Target, an anti-sigma factor antagonist from a Leptospiraceae bacterium: MSSDFNEEAEILSVVIQSGELLAIRLNEDLKMENAPEFFEGFQQALEDTHSTVVVDFSRIRFVDSSGVGILLKCAHSIRNRGGRFRILGLSRALLSVFKLAGLLKIFEVMENEQAQKEYPALFE

Starting binder, a 65-residue minibinder: SYKNMSKEELWKKFQEAAKEYKKVKKKYPDDPELLARYAGRMLVLLNYLDTEDAYDLFYDIAESD

Predicted complex (target, then binder):
Amino acid sequence: MSSDFNEEAEILSVVIQSGELLAIRLNEDLKMENAPEFFEGFQQALEDTHSTVVVDFSRIRFVDSSGVGILLKCAHSIRNRGGRFRILGLSRALLSVFKLAGLLKIFEVMENEQAQKEYPALFE
Amino acid sequence: SYKNMSKEELWKKFQEAAKEYKKVKKKYPDDPELLARYAGRMLVLLNYLDTEDAYDLFYDIAESD
């Protein structure tokens, strides 16, 4: 009852929402059961001024095929408006899944050291 | 299902999953959602195996062409 009135914070947190940058953090593994909730939260956080979107995966260990599909949808929508879609914080195991799926050719995946340098607020 | 399996059975299931991934990759190399499904199945099995050797094999598969 009490915590379910604002469900937007359960799947993602908005860490930076200013200027041209939207940085969001996943709080749960991204799967069929919650992919629509993630997409809704992403759309609610996105503003016309955002030209770079960063999604932080550092808290999660798994993404299923539906989660991959939603990420592709998000990335395509940002690129269609001339923006940039970046992923950071992948665990070694999840990075390996992305490699096996051919997603490193599709997504801009940041190395952890670069991500810490460019987006230090995500690491606080 | 997997939580009741022995380590030997899990290892066999992982090897089968790796074979299936390789077949799917050869047939559908540009379908990331499908490939992610098969790669994810390997990762799930690895989490139940939970050994350094199993993770090393998974990483070796991911690094191979």

The site on the target includes a loop from R61 to D64, the helical residues S65, V68, G69 and L72, and a further helical surface formed by R92, A93, S96, V97, K99, L100, A101, L103 and I106. The binder meets it mainly with helices 2 and 3, with help from its Y21 in helix 1. Every structure and outcome here comes from computation, and real binding may differ.

Each trial mutates the binder and is compared with the parent sequence, the best design up to that point.

Q: What do P32V and L43N, both in helix 2, do together?

A: The pair is predicted to be harmless, with no clear benefit. The binder's V32 keeps proline's contact with target L103 and also reaches I106, while its N43 lies against target V97 as the leucine did. Either both mutations are tolerated or their effects cancel. The parent sequence stays.

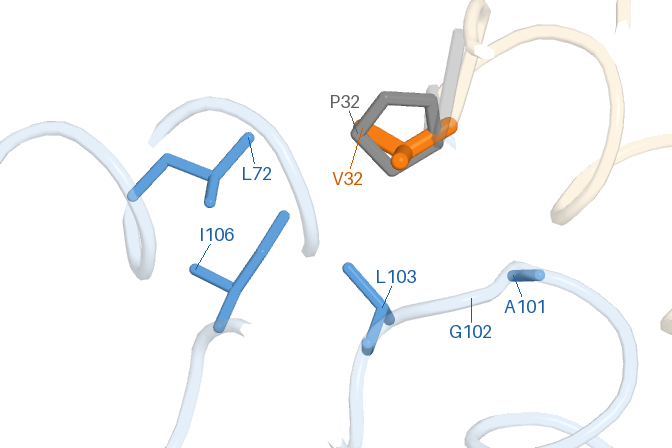
P32V near target L103 and I106, with the old side chain in gray, the new one in orange and target residues in blue. Throughout, dashed lines are the polar contacts of just the one model drawn; some don't hold up in repeat predictions, and the text doesn't count them.

Q: How does the binder fare with E33K in helix 2 and Y59F in helix 3?

A: The result is a large predicted loss. In the parent sequence, E33 rests on target G69 and hydrogen-bonds to its backbone, while Y59 lies against target R92 and S96. One mutation reverses a charge and the other removes a hydroxyl. The variant cannot be placed reliably on the target, and neither mutation can be singled out as the cause. Both are dropped.

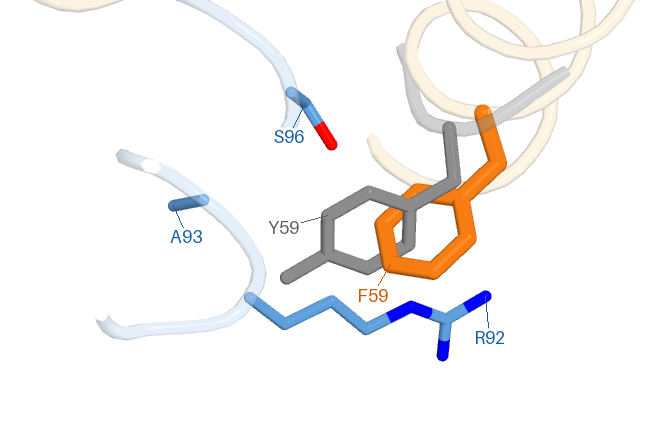
Y59F, laid onto the parent sequence's pose, with target R92, A93 and S96.

Q: What follows from Y21I in helix 1 combined with F58I in helix 3?

A: This pair is predicted to destabilize the complex greatly, and is discarded. The binder's I21 touches target L100 and A101 but cannot make tyrosine's hydrogen bond to the L100 backbone. Its F58 covered target A93, S96 and L100, whereas I58 reaches only S96.

The binder also shifts. Its K25 takes up a hydrogen bond to the target L100 backbone and its M42 meets target V97 and L100, but its P32, E33 and L35 lose their packing. The aromatic rings may help set the binder's position, though their separate shares are unknown.

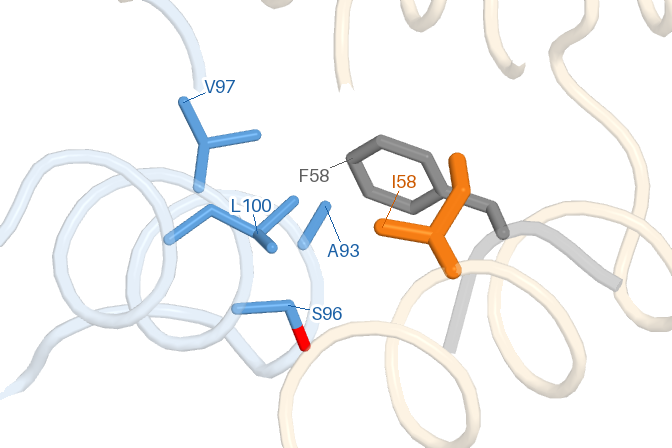
F58I with target A93, S96, V97 and L100.

Q: What is the effect of Y59T in helix 3?

A: The predicted effect is negative. Threonine still touches target R92 but no longer reaches S96, and the binder's F58 picks up target V97. A short side chain probably cannot replace the broad face of a tyrosine ring here. The parent sequence keeps Y59.

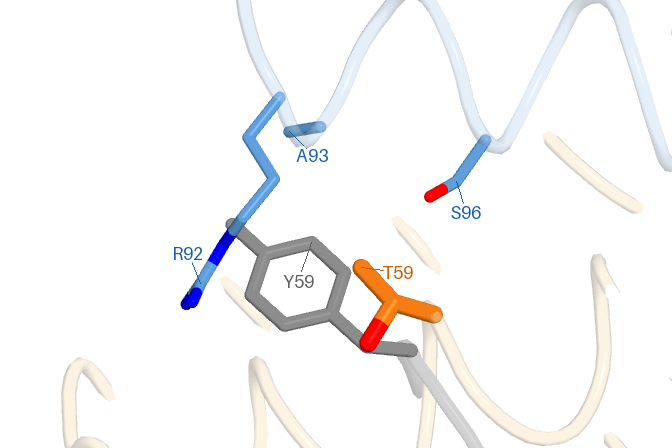
Y59T with target R92, A93 and S96.

Q: How does L35M, in helix 2, compare with the parent sequence?

A: By the model, this variant is far less likely to bind, so it is set aside. Methionine sits against target A101 just as leucine does, and the contacts do not explain the difference. Leucine's branched, less flexible shape may fit better.

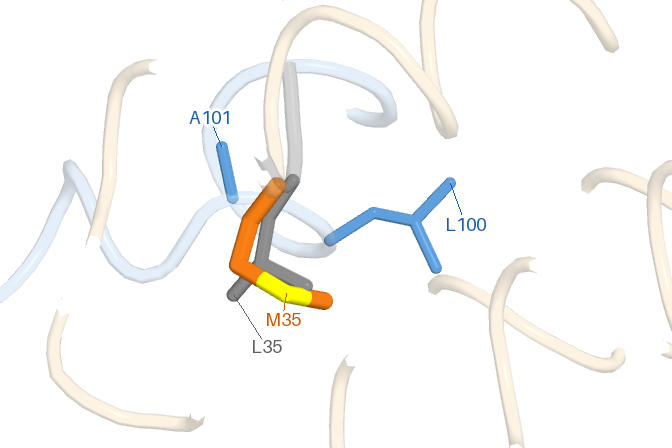
L35M with target L100 and A101.

Q: What happens with Y59R in helix 3?

A: The mutation is predicted to be harmful. Arginine loses tyrosine's packing on target R92 and only grazes S96, perhaps because a positive side chain is a poor neighbor for R92. The binder's F58 gains contact with target V97, and its E63 forms a salt bridge with target K99, but these apparently do not compensate. Tyrosine stays.

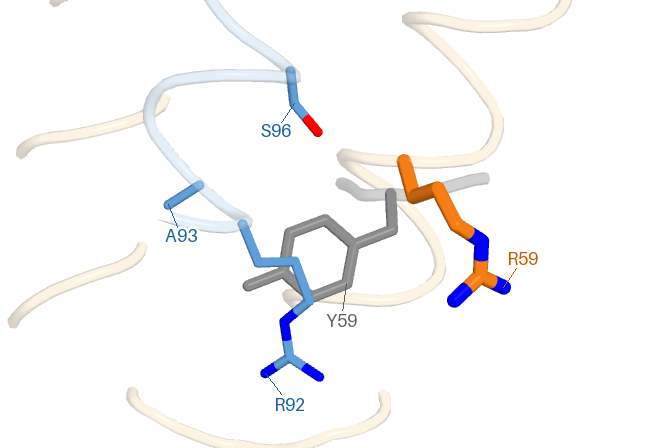
Y59R with target R92, A93 and S96.

Q: What does E33Y do in helix 2?

A: It brings a large predicted loss and is not kept. The mutation replaces the glutamate beside target G69 with a neutral aromatic ring tipped by a hydroxyl. No dependable bound arrangement emerges, so there are no new contacts to explain why tyrosine fares poorly in this parent sequence.

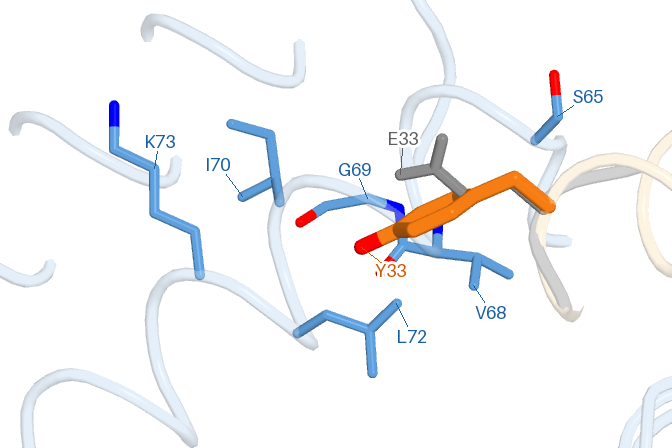
E33Y, laid onto the parent sequence's pose, with target S65, V68, G69 and L72.

Q: What comes of A39D, in helix 2?

A: The predicted effect is strongly negative. The binder's A39 nestles against target V97 and L100, and with aspartate its placement becomes uncertain. Burying a larger, charged group between hydrocarbon side chains is probably costly, since it gives up water without finding a polar partner. Alanine is retained.

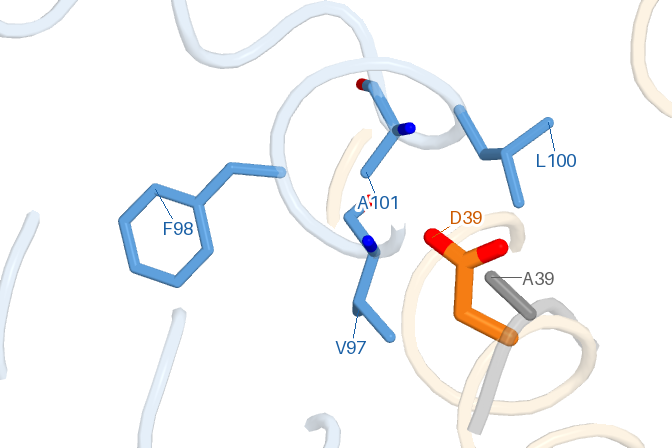
A39D, laid onto the parent sequence's pose, with target V97, F98, L100 and A101.

Q: How does the design respond to I61W in helix 3?

A: The mutation is predicted to destabilize the complex. Tryptophan, like isoleucine, only brushes target L100, and the binder's Y59 loses contact with target S96. The added bulk may disturb helix 3 without covering more of the target. The parent sequence is unchanged.

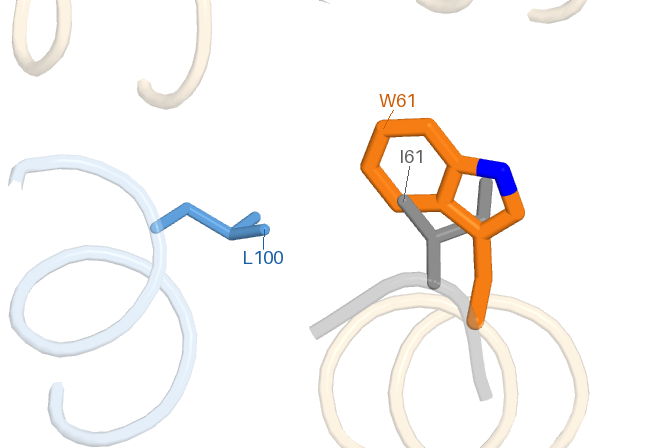
I61W with target L100.

Q: What about A62I, also in helix 3?

A: This one is predicted to be very harmful and is dropped. Isoleucine keeps alanine's contacts with target S96 and L100 and adds K99. However, the binder's Y59 comes away from target R92 and S96, and its V44 from target F62. The larger side chain may act as a wedge, making a local contact at the expense of the wider fit.

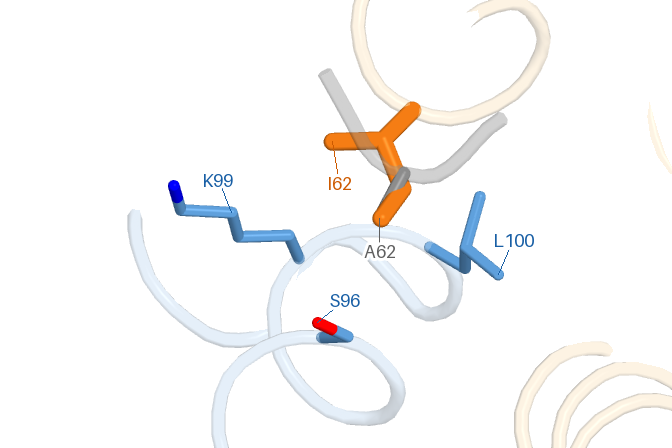
A62I with target S96, K99 and L100.

Q: What is the outcome of Y21K in helix 1?

A: The binder is much less likely to bind, by the model. Its tyrosine both packs on target L100 and hydrogen-bonds to that residue's backbone, while the lysine variant has no trustworthy bound structure. Together with the I21 variant, this suggests that the position benefits from a rigid ring carrying a hydrogen-bond donor. Y21 remains.

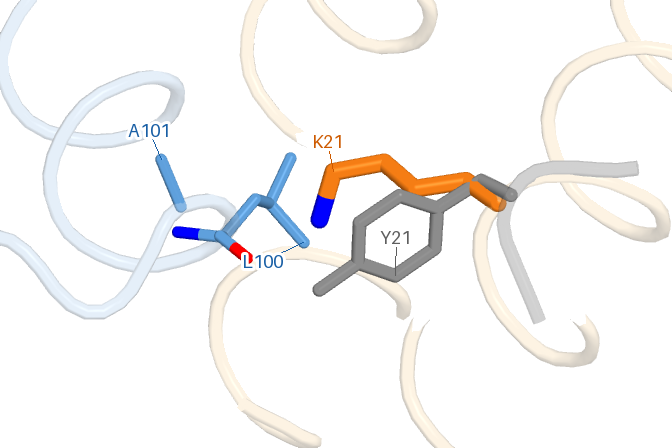
Y21K, laid onto the parent sequence's pose, with target L100 and A101.

Q: What does L35E do in helix 2?

A: It is predicted to destabilize the complex severely. Leucine's nonpolar contact with target A101 gives way to an uncertain placement of the binder. A charge probably suits this spot poorly, and the methionine result suggests that shape matters as well. Leucine is kept.

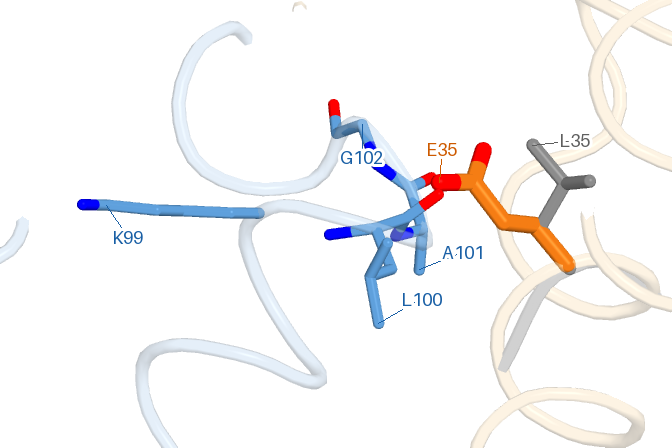
L35E, laid onto the parent sequence's pose, with target K99, L100, A101 and G102.

Q: How does A36V, in helix 2, turn out?

A: It is predicted to stabilize the complex. Alanine touches only target V68, while valine holds that contact and extends to S65. Its extra methyl groups plausibly fill space that alanine leaves empty. The A36V variant becomes the parent sequence.

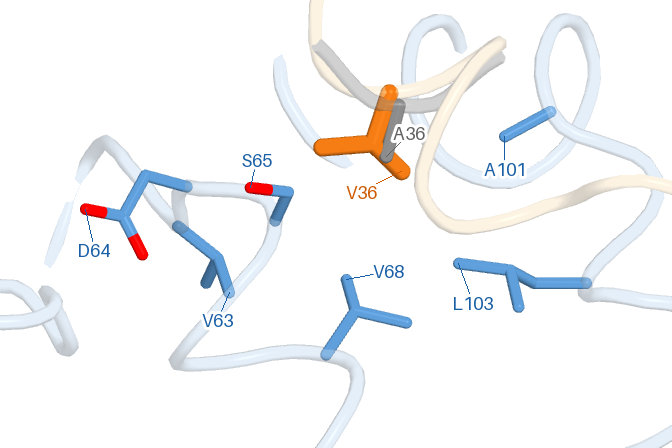
A36V with target V63, D64, S65, V68, A101 and L103.

Q: What is the result of V36F in helix 2 together with Y59H in helix 3?

A: The predicted loss is large. The binder's F36 keeps target S65 and V68 and spreads to V63, D64, V97, F98, A101 and L103. Its H59 stays on target R92 and adds a hydrogen bond to S96. Elsewhere, the binder's L43 gains target A93 and its I61 gains target L100, while its F58 loses target A93.

More contacts evidently do not guarantee a better prediction. The phenylalanine may crowd the site, but histidine could also be responsible, since other replacements of Y59 fare poorly. Neither mutation is carried forward.

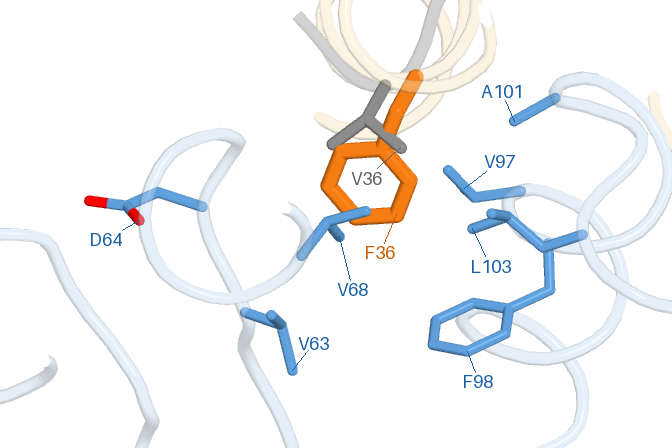
V36F with target V63, D64, V68, V97, F98, A101 and L103.

Q: What do E33F and G40N, both in helix 2, do together?

A: They give a predicted gain, and both enter the parent sequence. With V36 present, the binder's E33 rests on target G69 without its original hydrogen bond, and F33 extends that contact to S65 and V68. Glycine's lack of a side chain may leave room for the ring. The binder's G40 hardly reaches target F62, whereas N40 packs against it and hydrogen-bonds to the backbone of target V63.

Either mutation, or both, may supply the benefit. The contrast with E33Y could reflect tyrosine's hydroxyl or the presence here of V36 and N40.

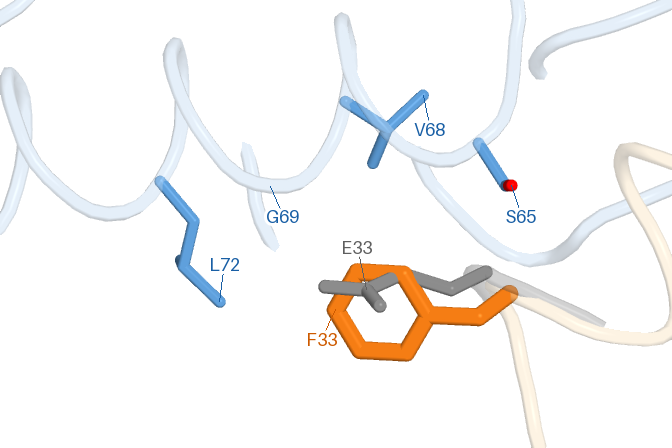
E33F with target S65, V68, G69 and L72.

Q: What is the effect of D30N, in the loop before helix 2?

A: The predicted effect is neutral. Neither aspartate nor asparagine makes lasting contact with the target, which may be why removing the charge matters little. The binder's Y59 gains contact with target S96 and its I61 with target L100, without a clear advantage. The parent sequence stands.

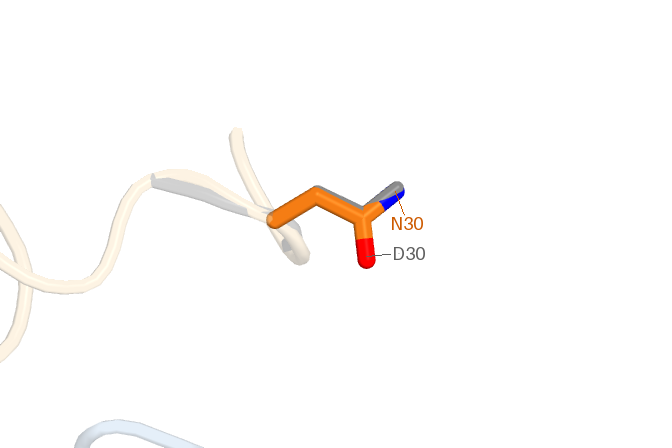
D30N, with no target residue close enough to be drawn.

The best design overall carries A36V, E33F and G40N. It shows a large predicted gain over the starting binder, and its interface is modelled with confidence.

Final binder: SYKNMSKEELWKKFQEAAKEYKKVKKKYPDDPFLLVRYANRMLVLLNYLDTEDAYDLFYDIAESD

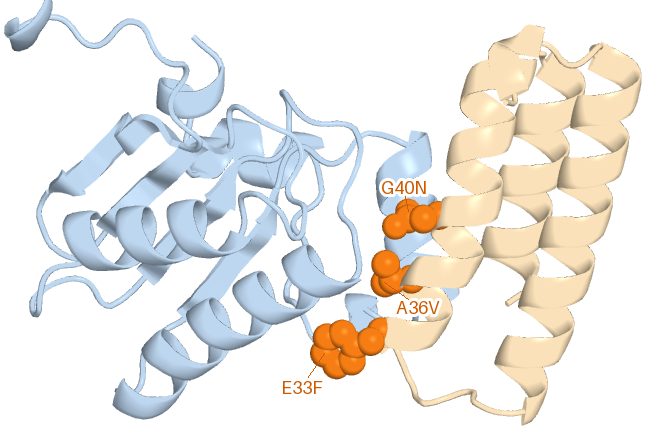
The whole final complex, with the target in pale blue, the binder in pale orange and the side chains that differ from the start as orange spheres.

Q: What does this target want from a binder?

A: The predictions favor a closely fitted, mostly nonpolar surface with hydrogen bonds to the target's backbone. Around target V97, L100 and A101, they favor the binder's Y21 for its ring and hydroxyl, L35 as a branched hydrophobe, and small alanines at 39 and 62. The binder's F58 covers target A93, S96 and L100, and its Y59 lies against target R92, which also forms a salt bridge with the binder's E63.

Near target S65 and V68, the favored choice is a modestly sized valine at binder position 36. The binder's F33 over target G69 and its N40 at target F62 and V63 are supported as a pair. Binder positions 30, 32 and 43 appear more tolerant, though the last two are tested only together.

The predictions argue against charges at binder positions 21, 35, 39 and 59, extra bulk at 61 and 62, and a short side chain at 59. They also caution against assuming that similar residues, such as leucine and methionine at 35, are interchangeable.